How do you grip a helix that carries an arginine and a lysine right beside a patch of small hydrophobic side chains? A binder has to cover the nonpolar surface while accommodating charges that are costly to take out of water. That is the problem posed by this site on the HMA domain of mercuric reductase from Acidithiobacillus ferrooxidans, and the binder here is an antibody Fv. All structures and outcomes below are computed, and none is measured at the bench.

Target sequence: APTELAITGMTCDGCAAHVRKALEGVPGVREAQVSYPDATARVVLEGEVPMQRLIKAVVASGYGVH

Starting design: VH: QVQLVQSGSELKKPGASVKVSCKASGYTFTKYFMNWVRQAPGQGLEWMGWIYGGNGYPTYAQGFTGRFVFSLDTSVSTAYLQISSLKAEDTAVYYCARDLNEVGGDNPDDDAMDVWGQGTTVTVSS VL: DIQMTQSPSTLSASVGDRVTITCRASQSIGKELAWYQQKPGKAPKLLIYKASTLHSGVPSRFSGSGSGTEFTLTISSLQPDDFATYYCQQLFSEPSTFGQGTKLEIK

The two are predicted to dock like this:
């Protein structure tokens, strides 16, 4: 089942692309669908990927997570 | 040597504020997350959240989303914990602790708190 | 939240004993578990991370094992310096949570 994150700080589709790339760089993430209008990311995981690691990736790329 | 040095113990009255500092040395401060951990007298450890040294973005555990504020001053490699409207139940030792992972480093899969400050005792009493 | 339950709460042992402390997670955390040692008045010290990896400078008599929901810390031959309180921590999901601690006392 997809994991969903609430993302803060995105101001356009370009921001959503940066968040998507950051999430998809995390080992075990198969894909990420990031919506600027909804301020959400839906992440499809392979195996047990720590939520902490997903959050760190988003924060390190310049955005926030609720 | 990697080191975290915290400010000294504080004795406060209810309703006051306190700001605990955590000065880092021996590593690139802006590439690591810094955790804050609370330990009430005679109790276990409680994770309060973290702040990323690179951009100052804080993340708070659910019980710490109100009166607790994490911040940084990267020019002096220092993290801060501010607690406002102090209550008796805030009496505890507060630790800063560095995350093991350097952002962009060799071991992104390894999570732990590898370096801890010595702790700052905050006592809140009438 | 993921609850971490340590057993036993208190353990009495003698120098030279083999000691095992158990930590159970309320749901699978993979291998995202760390062990810490804390002595009175001191900050915790990292022993083991990723369930079984020994942190630099930690004596080889310490070892960790487990995955999923059940984890152990083993001290193969207890030394006087090892009497302390031990905590496990899950680093899989926020909030990160600690076990309640295991106090290891001299018998």
């Amino acid at each position: 089942a997809p994991t969903e994150l609430a993302i803060t700080g995105m101001t356009c589709d370009g921001c959503a692309a940066h968040v998507r790339k950051a999430l998809e760089g995390v080992p075990g993430v198969r894909e990420a669908q990031v919506s600027y209008p909804d301020a959400t990311a839906r992440v499809v995981l392979e195996g047990e990927v720590p939520m902490q690691r997903l959050i760190k990736a988003v924060v390190a790329s310049g955005y926030g997570v609720h | 040597q990697v080191q975290l040095v915290q400010s000294g113990s504080e004795l406060k009255k209810p309703g006051a504020s306190v700001k605990v500092s955590c000065k880092a040395s021996g590593y690139t401060f802006t590439k690591y997350f810094m955790n804050w951990v609370r330990q009430a007298p005679g109790q276990g450890l409680e994770w309060m959240g973290w702040i990323y040294g690179g951009n100052g973005y804080p993340t708070y555990a659910q019980g710490f989303t109100g009166r607790f504020v994490f911040s940084l001053d990267t020019s002096v490699s220092t993290a801060y914990l501010q607690i406002s409207s102090l209550k008796a139940e805030d009496t505890a030792v507060y630790y800063c602790a560095r995350d093991l992972n350097e952002v962009g480093g060799d071991n992104p899969d390894d999570d732990a708190m590898d370096v801890w400050g010595q702790g700052t005792t905050v006592t809140v009493s009438s | 939240d993921i609850q971490m339950t340590q057993s036993p709460s208190t353990l009495s042992a003698s120098v030279g004993d083999r000691v095992t402390i158990t930590c159970r997670a309320s749901q699978s955390i993979g291998k995202e578990l760390a062990w810490y040692q804390q002595k009175p008045g001191k900050a915790p010290k990292l022993l083991i991370y990723k369930a079984s990896t020994l942190h630099s400078g930690v004596p080889s008599r310490f070892s960790g094992s487990g995955s999923g929901t059940e984890f152990t810390l083993t001290i193969s031959s207890l030394q006087p310096d090892d009497f302390a309180t031990y905590y496990c921590q899950q680093l899989f999901s926020e909030p990160s949570t600690f076990g309640q601690g295991t106090k290891l006392e001299i018998k």

Numbering is sequential along each chain. Binder residues carry a VH or VL label, and unlabelled residues belong to the target.

In the starting model, VH Phe33, VH Trp50, VH Tyr52 and VH Tyr57 cover the helix around Lys56, Val59 and Ala60. VH Asp99 pairs with Lys56, several acidic side chains surround Arg53, and VL Phe92 lies along the loop from Glu48 to Pro50. Each variant is built on and compared with the reference, meaning the best design so far.

The first variant combines VH F33I and VH P108I. The phenylalanine rests against Lys56 and Val59, and the proline's backbone hydrogen-bonds to Arg53. The pair ranks far worse, and the binder can no longer be placed reliably. Isoleucine may be a poor substitute for a flat ring, but either replacement could be responsible.

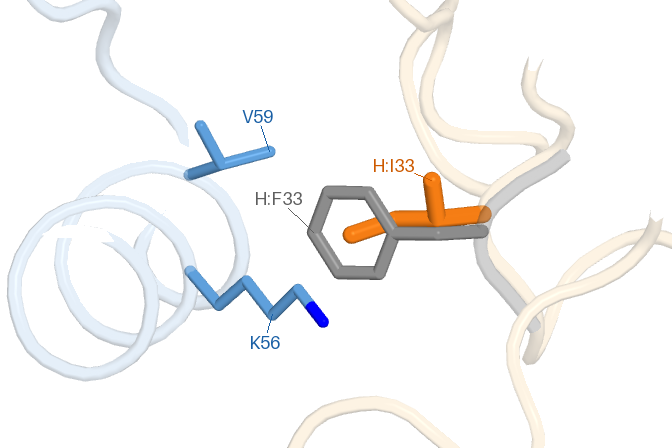
VH F33I beside Lys56 and Val59, with the old side chain gray, the new one orange and target residues blue. Here and below, any dashes link polar atoms that lie close in one sampled model; only those that persist from model to model count as bonds in the text.

VL L91F enlarges a leucine that only grazes Pro50 and Gln52. It is predicted to be harmless but no help, so the reference stays. The phenylalanine grazes the same residues, suggesting that the extra bulk finds nothing more to cover.

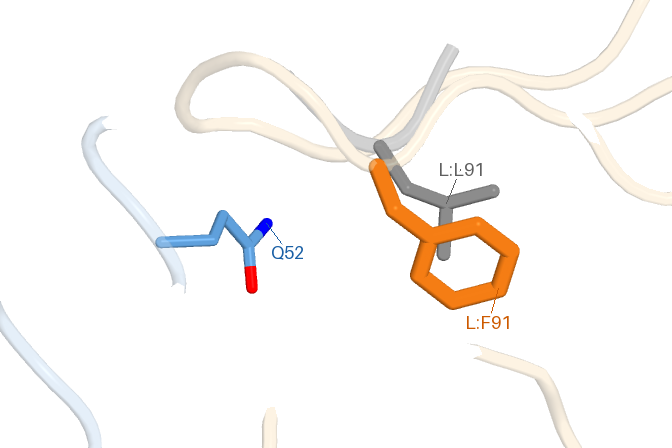
VL L91F next to Gln52.

Next come VH A112G and VL F92W. The alanine has no steady target contact, while the phenylalanine covers Glu48, Val49 and Pro50 and bonds backbone to backbone with Met51 and Gln52. This variant ranks better and becomes the reference. Tryptophan keeps all those contacts, and VH Pro108 now meets Pro27, although VH Tyr52 leaves Val59 and VL Ser28 loses its hydrogen bond to Glu48. A broader ring may cover the target loop better, or glycine may let CDR-H3 settle, and the two effects cannot be separated.

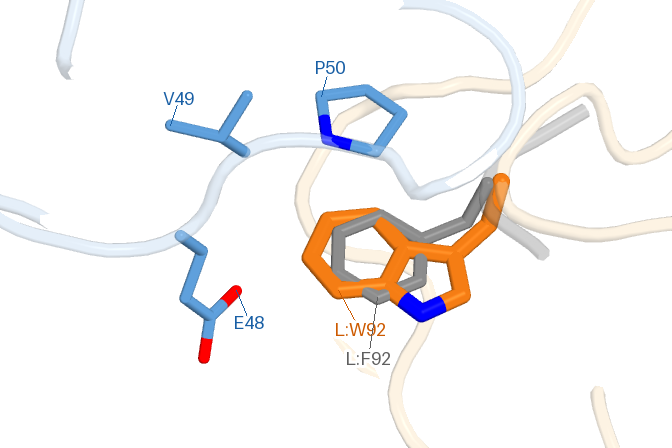
VL F92W along Glu48, Val49 and Pro50.

VH N101P replaces a CDR-H3 asparagine that just brushes Lys56. It is predicted to be helpful and is carried forward. Proline itself touches no more than asparagine does, but the backbone of VH Leu100 now bonds to Lys56, and that of VL Ser93 to Gln52. Meanwhile Arg53 loses its bonds to VH Pro108 and VH Asp111, and VL Glu94 comes off Gln52. The benefit is probably indirect, with proline restricting the loop to a useful shape.

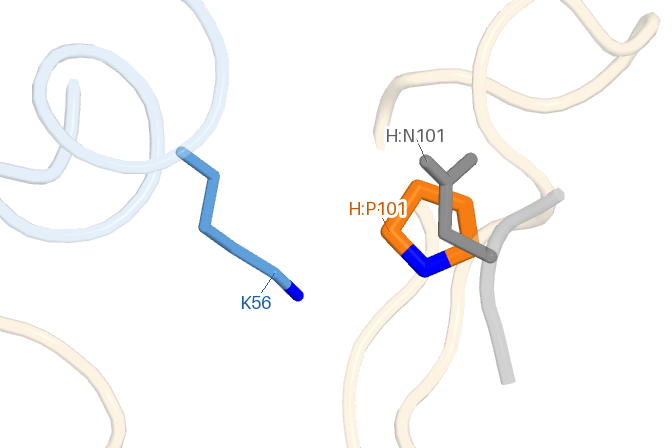
VH N101P near Lys56.

VH P108H changes the proline lying against Pro27. The variant ranks worse. Histidine still reaches Pro27, and VL Lys50 ends up close to the similarly charged Arg53. Since the packing survives, the loss may lie in proline's hold on the loop.

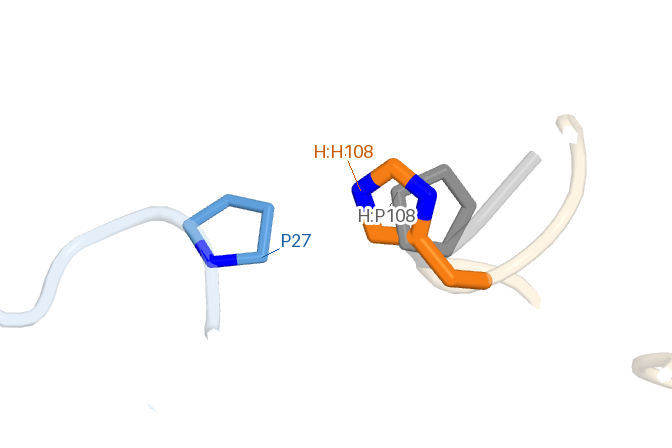
VH P108H against Pro27.

VH D99R reverses the charge of Lys56's salt-bridge partner, and VL G30I adds a side chain where glycine skims Glu48. Together they are expected to hurt. The isoleucine gains packing against Glu48, and the arginine hydrogen-bonds to Gln52 but lies against Lys56. VL Lys50 also approaches Arg53. Repulsion between positive charges plausibly outweighs the new contacts.

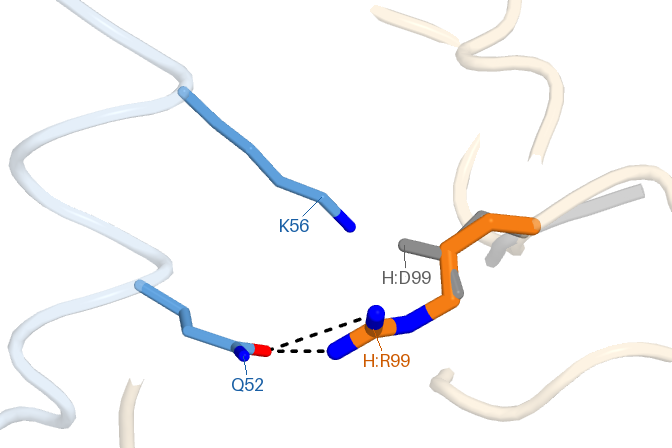
VH D99R with Gln52 and Lys56.

VH D111I removes an aspartate that now has only marginal contact with Arg53. This replacement is predicted to be harmful. Isoleucine finds no steady partner, and Lys56 trades its bond to the VH Leu100 backbone for a salt bridge with VH Asp110. Even a lightly engaged aspartate may help by shaping the loop or keeping negative charge near a basic surface.

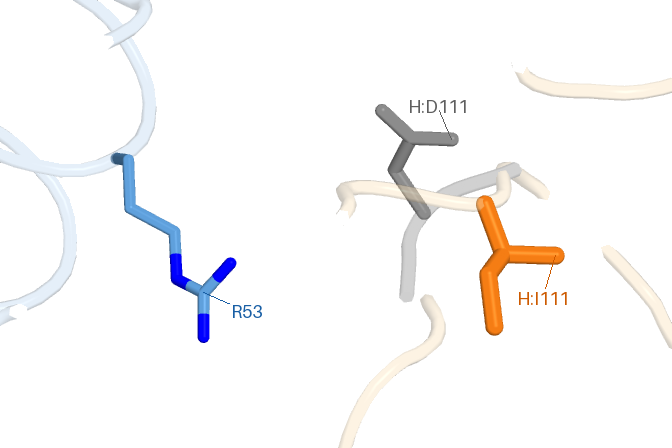
VH D111I near Arg53.

VL I29V, at a position with no lasting target contact, is paired with VL L91D, at the leucine bordering Pro50 and Gln52. The result ranks worse. The aspartate packs against Gln52 and hydrogen-bonds to it, but VL Ser93 loses its own bond to that glutamine, and VL Lys50 nears Arg53. Exchanging one hydrogen bond for another may not repay the cost of partly burying a carboxylate.

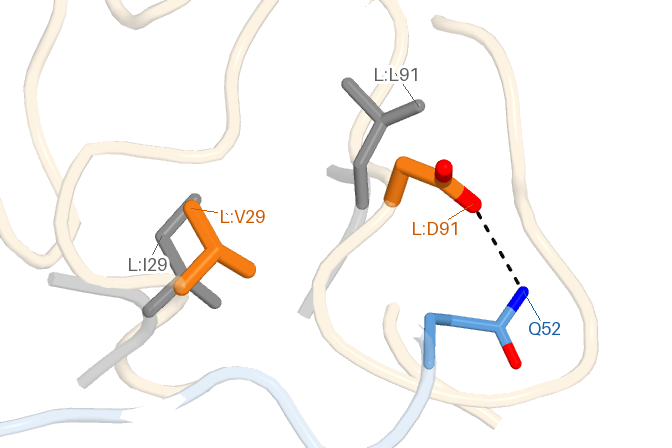
VL L91D and VL I29V, with Gln52.

Another variant joins VL L91D to VH D110E, changing the same lightly engaged leucine and an aspartate with no steady partner. It is also expected to hurt. VL Asp91 again takes over from VL Ser93 at Gln52. Arg53 gains backbone hydrogen bonds from VH Glu110 and VH Pro108 but loses its salt bridges to VH Asp109 and VL Glu32, which may be a poor trade.

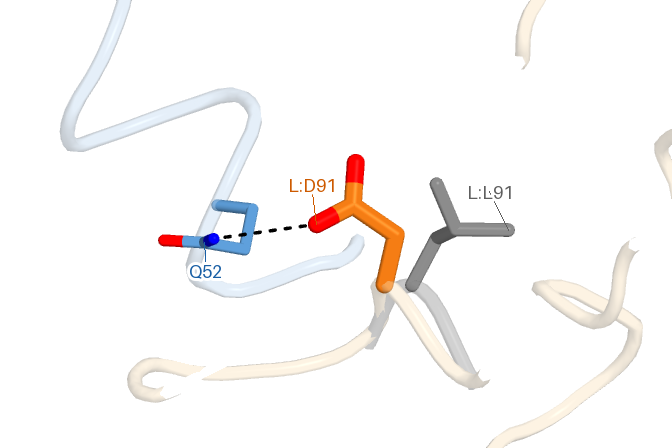
VL L91D beside Gln52.

VL L91D is then combined with VH K31D, at a CDR-H1 lysine that does not engage the target. This pairing ranks far worse. VH Asp31 makes no steady contact either, VL Asp91 bonds to Gln52, and VH Asp109 packs against Arg53. The backbone bonds from VH Leu100 to Lys56 and from VL Ser93 to Gln52 disappear, though the contacts do not really explain so large a drop.

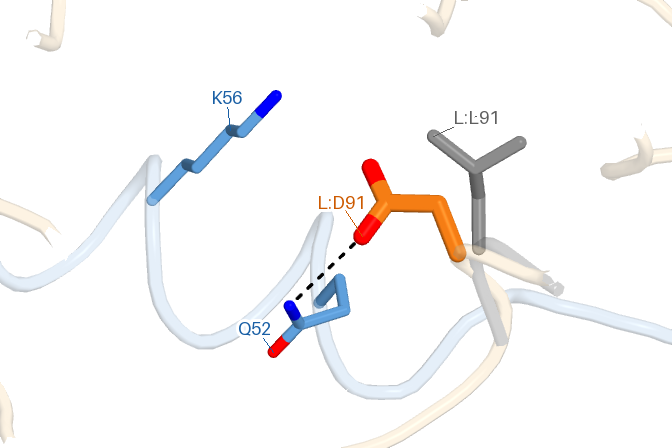
VL L91D with Gln52 and Lys56.

VH P58A, at a CDR-H2 proline with no steady target contact, is the next partner for VL L91D. The combination ranks better, and both replacements enter the reference. VL Asp91 engages Gln52 as before but now also forms a salt bridge with Lys56. VH Trp50 moves from Gln52 onto Ile55 and Val59, and VH Tyr52 regains Val59, while the VH Leu100 bond to Lys56 and the VH Asp109 bridge to Arg53 are lost.

One reading is that removing the proline lets the aromatics settle on the helix, bringing the new carboxylate within reach of a countercharge. That fits the earlier VL Asp91 variants, which all lack this bridge, but neither replacement is tested alone.

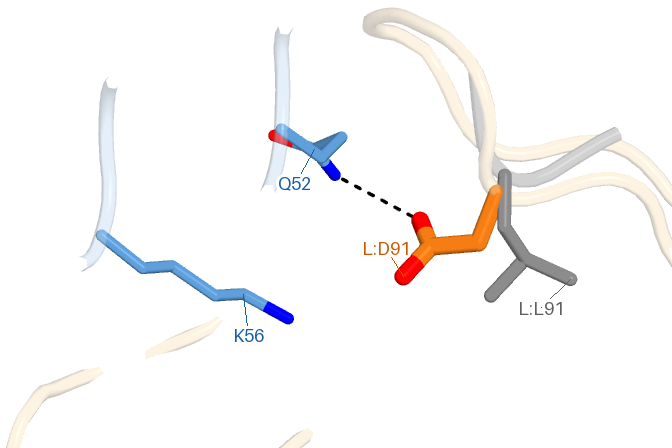
VL L91D shown with Gln52 and Lys56.

VH Y52Q replaces the ring covering Val59 and Ala60, and VL S93A trims a serine now at the fringe of Gln52. The pair is predicted to be very harmful. No dependable binding arrangement emerges, so there are no new contacts to read. Losing aromatic cover over a nonpolar patch is a reasonable suspect.

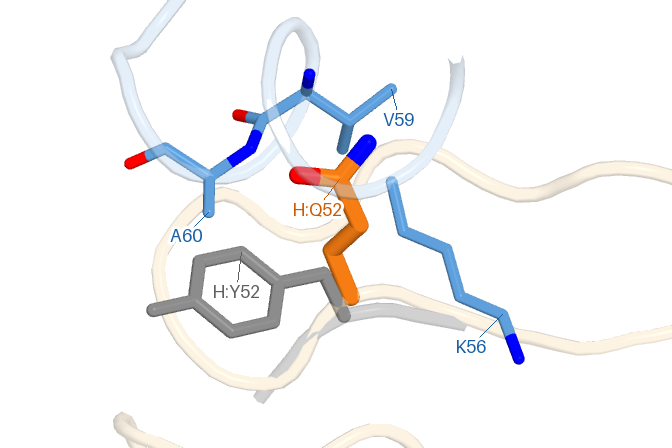
VH Y52Q overlaid on the earlier pose, with Lys56, Val59 and Ala60.

VH F33L alters the ring over Lys56 and Val59, while VH D110E lengthens an aspartate whose backbone now bonds to Arg53. This variant ranks far worse. The binder sits differently, with leucine touching Lys56 but missing Val59, and glutamate holding nothing steadily. As with isoleucine earlier, an aliphatic side chain may not fill the ring's place, although both tests include a second replacement.

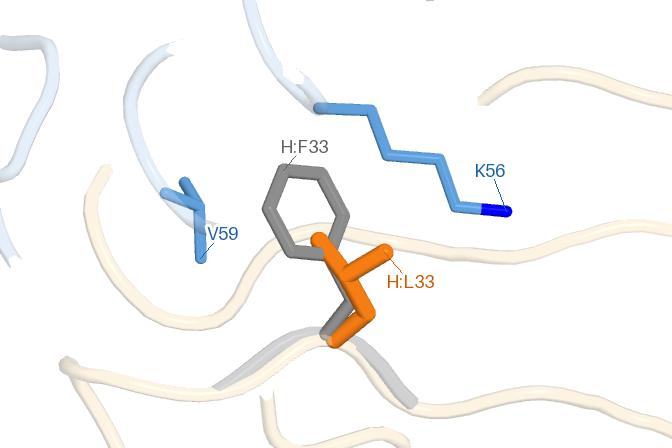
VH F33L in an overlay with Lys56 and Val59.

VH D109I and VL E94D change acidic residues that lean on Pro27 and Gln52, respectively. They are expected to hurt badly. Isoleucine packs against Arg53, which loses its backbone bonds from VH Pro108 and VH Asp110. VL Asp94 gains a hydrogen bond to Gln52 as VL Asp91 loses one. The new contacts seem to come at the expense of an established polar network.

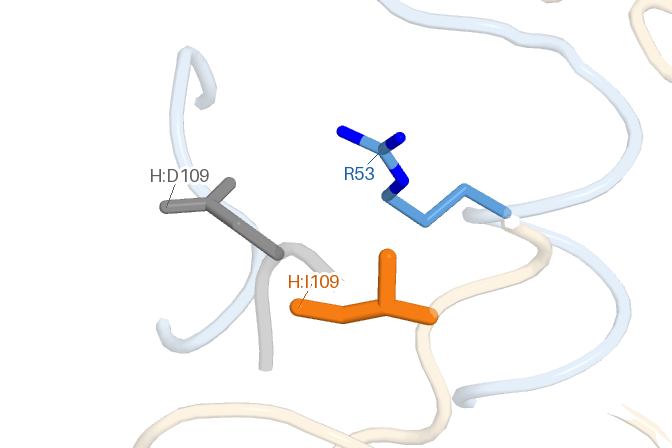
VH D109I in an overlay with Arg53.

VH D109G, made alone, removes that same side chain from beside Pro27. It ranks far worse than the reference. The glycine backbone bonds to Lys56, but VH Pro108 leaves Pro27 and the same backbone bonds to Arg53 vanish. Because both a bulky and a minimal residue disturb those bonds, the aspartate probably helps organize this stretch of CDR-H3.

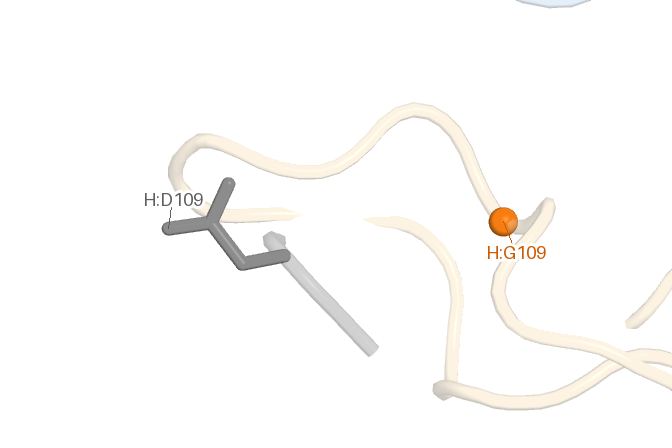
VH D109G in an overlay, with no target residue near enough to draw.

VH W50S and VH Y57H both fall in CDR-H2. The tryptophan spans Ile55, Lys56 and Val59, and the tyrosine touches Val59 and Gly64 while bonding to the Val65 backbone. The change is predicted to be strongly harmful. The binder shifts, with serine bonding to Gln52 and histidine meeting Met51 and Ile55, and CDR-H3 loses contacts with Arg53 and Pro27. The large rings likely help set the position of the whole Fv.

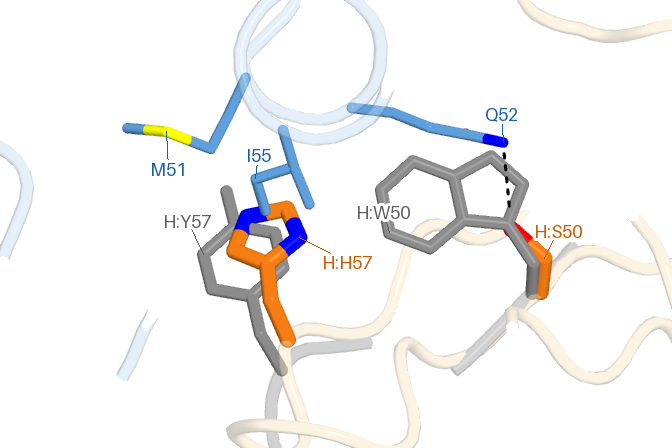
VH Y57H and VH W50S in an overlay with Met51, Gln52 and Ile55.

VH Y52V shrinks the tyrosine on Val59 and Ala60, while VL G30Y puts a ring on the glycine near Glu48. This variant ranks much worse. In a shifted pose, valine reaches only Val59 and the new tyrosine finds Pro27. Other contacts appear, including a VL Glu32 salt bridge to Arg53, but VH Trp50 leaves Ile55, VH Tyr57 leaves Gly64, and VH Asn55 loses its bond to the Val59 backbone. Gains on the VL side apparently cannot make up for unseating CDR-H2.

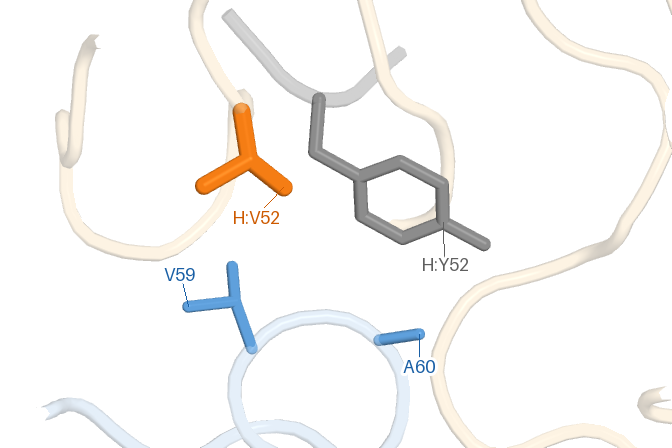
VH Y52V beside Val59 and Ala60.

VH F33W enlarges the ring on Lys56 and Val59, and VH D99S removes a carboxylate paired with Lys56. The combination is expected to hurt severely, and it yields no trustworthy pose. Crowding by tryptophan, loss of the salt bridge, or both could be the cause.

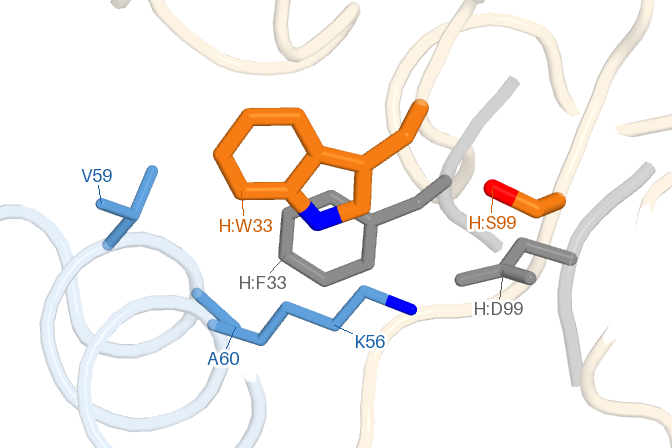
VH F33W and VH D99S with Lys56, Val59 and Ala60.

The best design overall carries VH P58A, VH N101P, VH A112G, VL L91D and VL F92W. It ranks far better than the start, and its interface is modelled with confidence.

Final design: VH: QVQLVQSGSELKKPGASVKVSCKASGYTFTKYFMNWVRQAPGQGLEWMGWIYGGNGYATYAQGFTGRFVFSLDTSVSTAYLQISSLKAEDTAVYYCARDLPEVGGDNPDDDGMDVWGQGTTVTVSS VL: DIQMTQSPSTLSASVGDRVTITCRASQSIGKELAWYQQKPGKAPKLLIYKASTLHSGVPSRFSGSGSGTEFTLTISSLQPDDFATYYCQQDWSEPSTFGQGTKLEIK

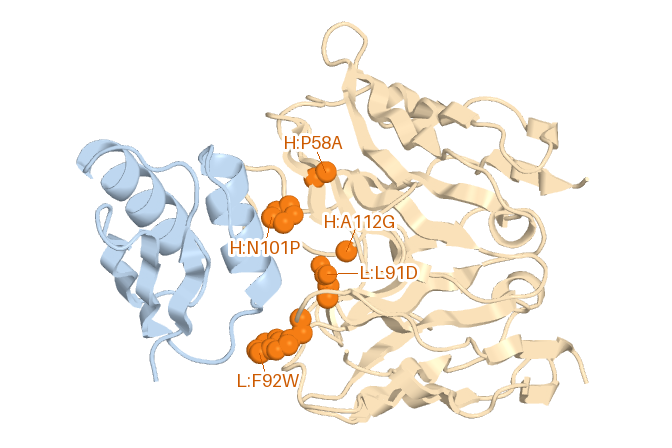
The final complex, with the target pale blue, the binder pale orange and side chains that differ from the start as orange spheres.

For this target, the predictions favor aromatic cover over Ile55, Lys56, Val59 and Ala60, supplied by VH Phe33, VH Trp50, VH Tyr52 and VH Tyr57. They favor carboxylates that reach Lys56, from VH Asp99 and, where the geometry permits a salt bridge, VL Asp91. A broad ring such as VL Trp92 suits the loop from Glu48 to Pro50, with its backbone paired to Met51 and Gln52. Around Arg53 and Pro27, the preference is for an acidic, well-shaped CDR-H3 that keeps VH Pro101, VH Pro108, VH Asp109 and VH Asp111.

The predictions argue against shrinking the VH aromatics or placing positive charge beside Lys56, though that evidence comes from paired replacements. Single replacements warn more directly against trading VH Asp109 for glycine, VH Asp111 for isoleucine or VH Pro108 for histidine, however modest their own contacts look.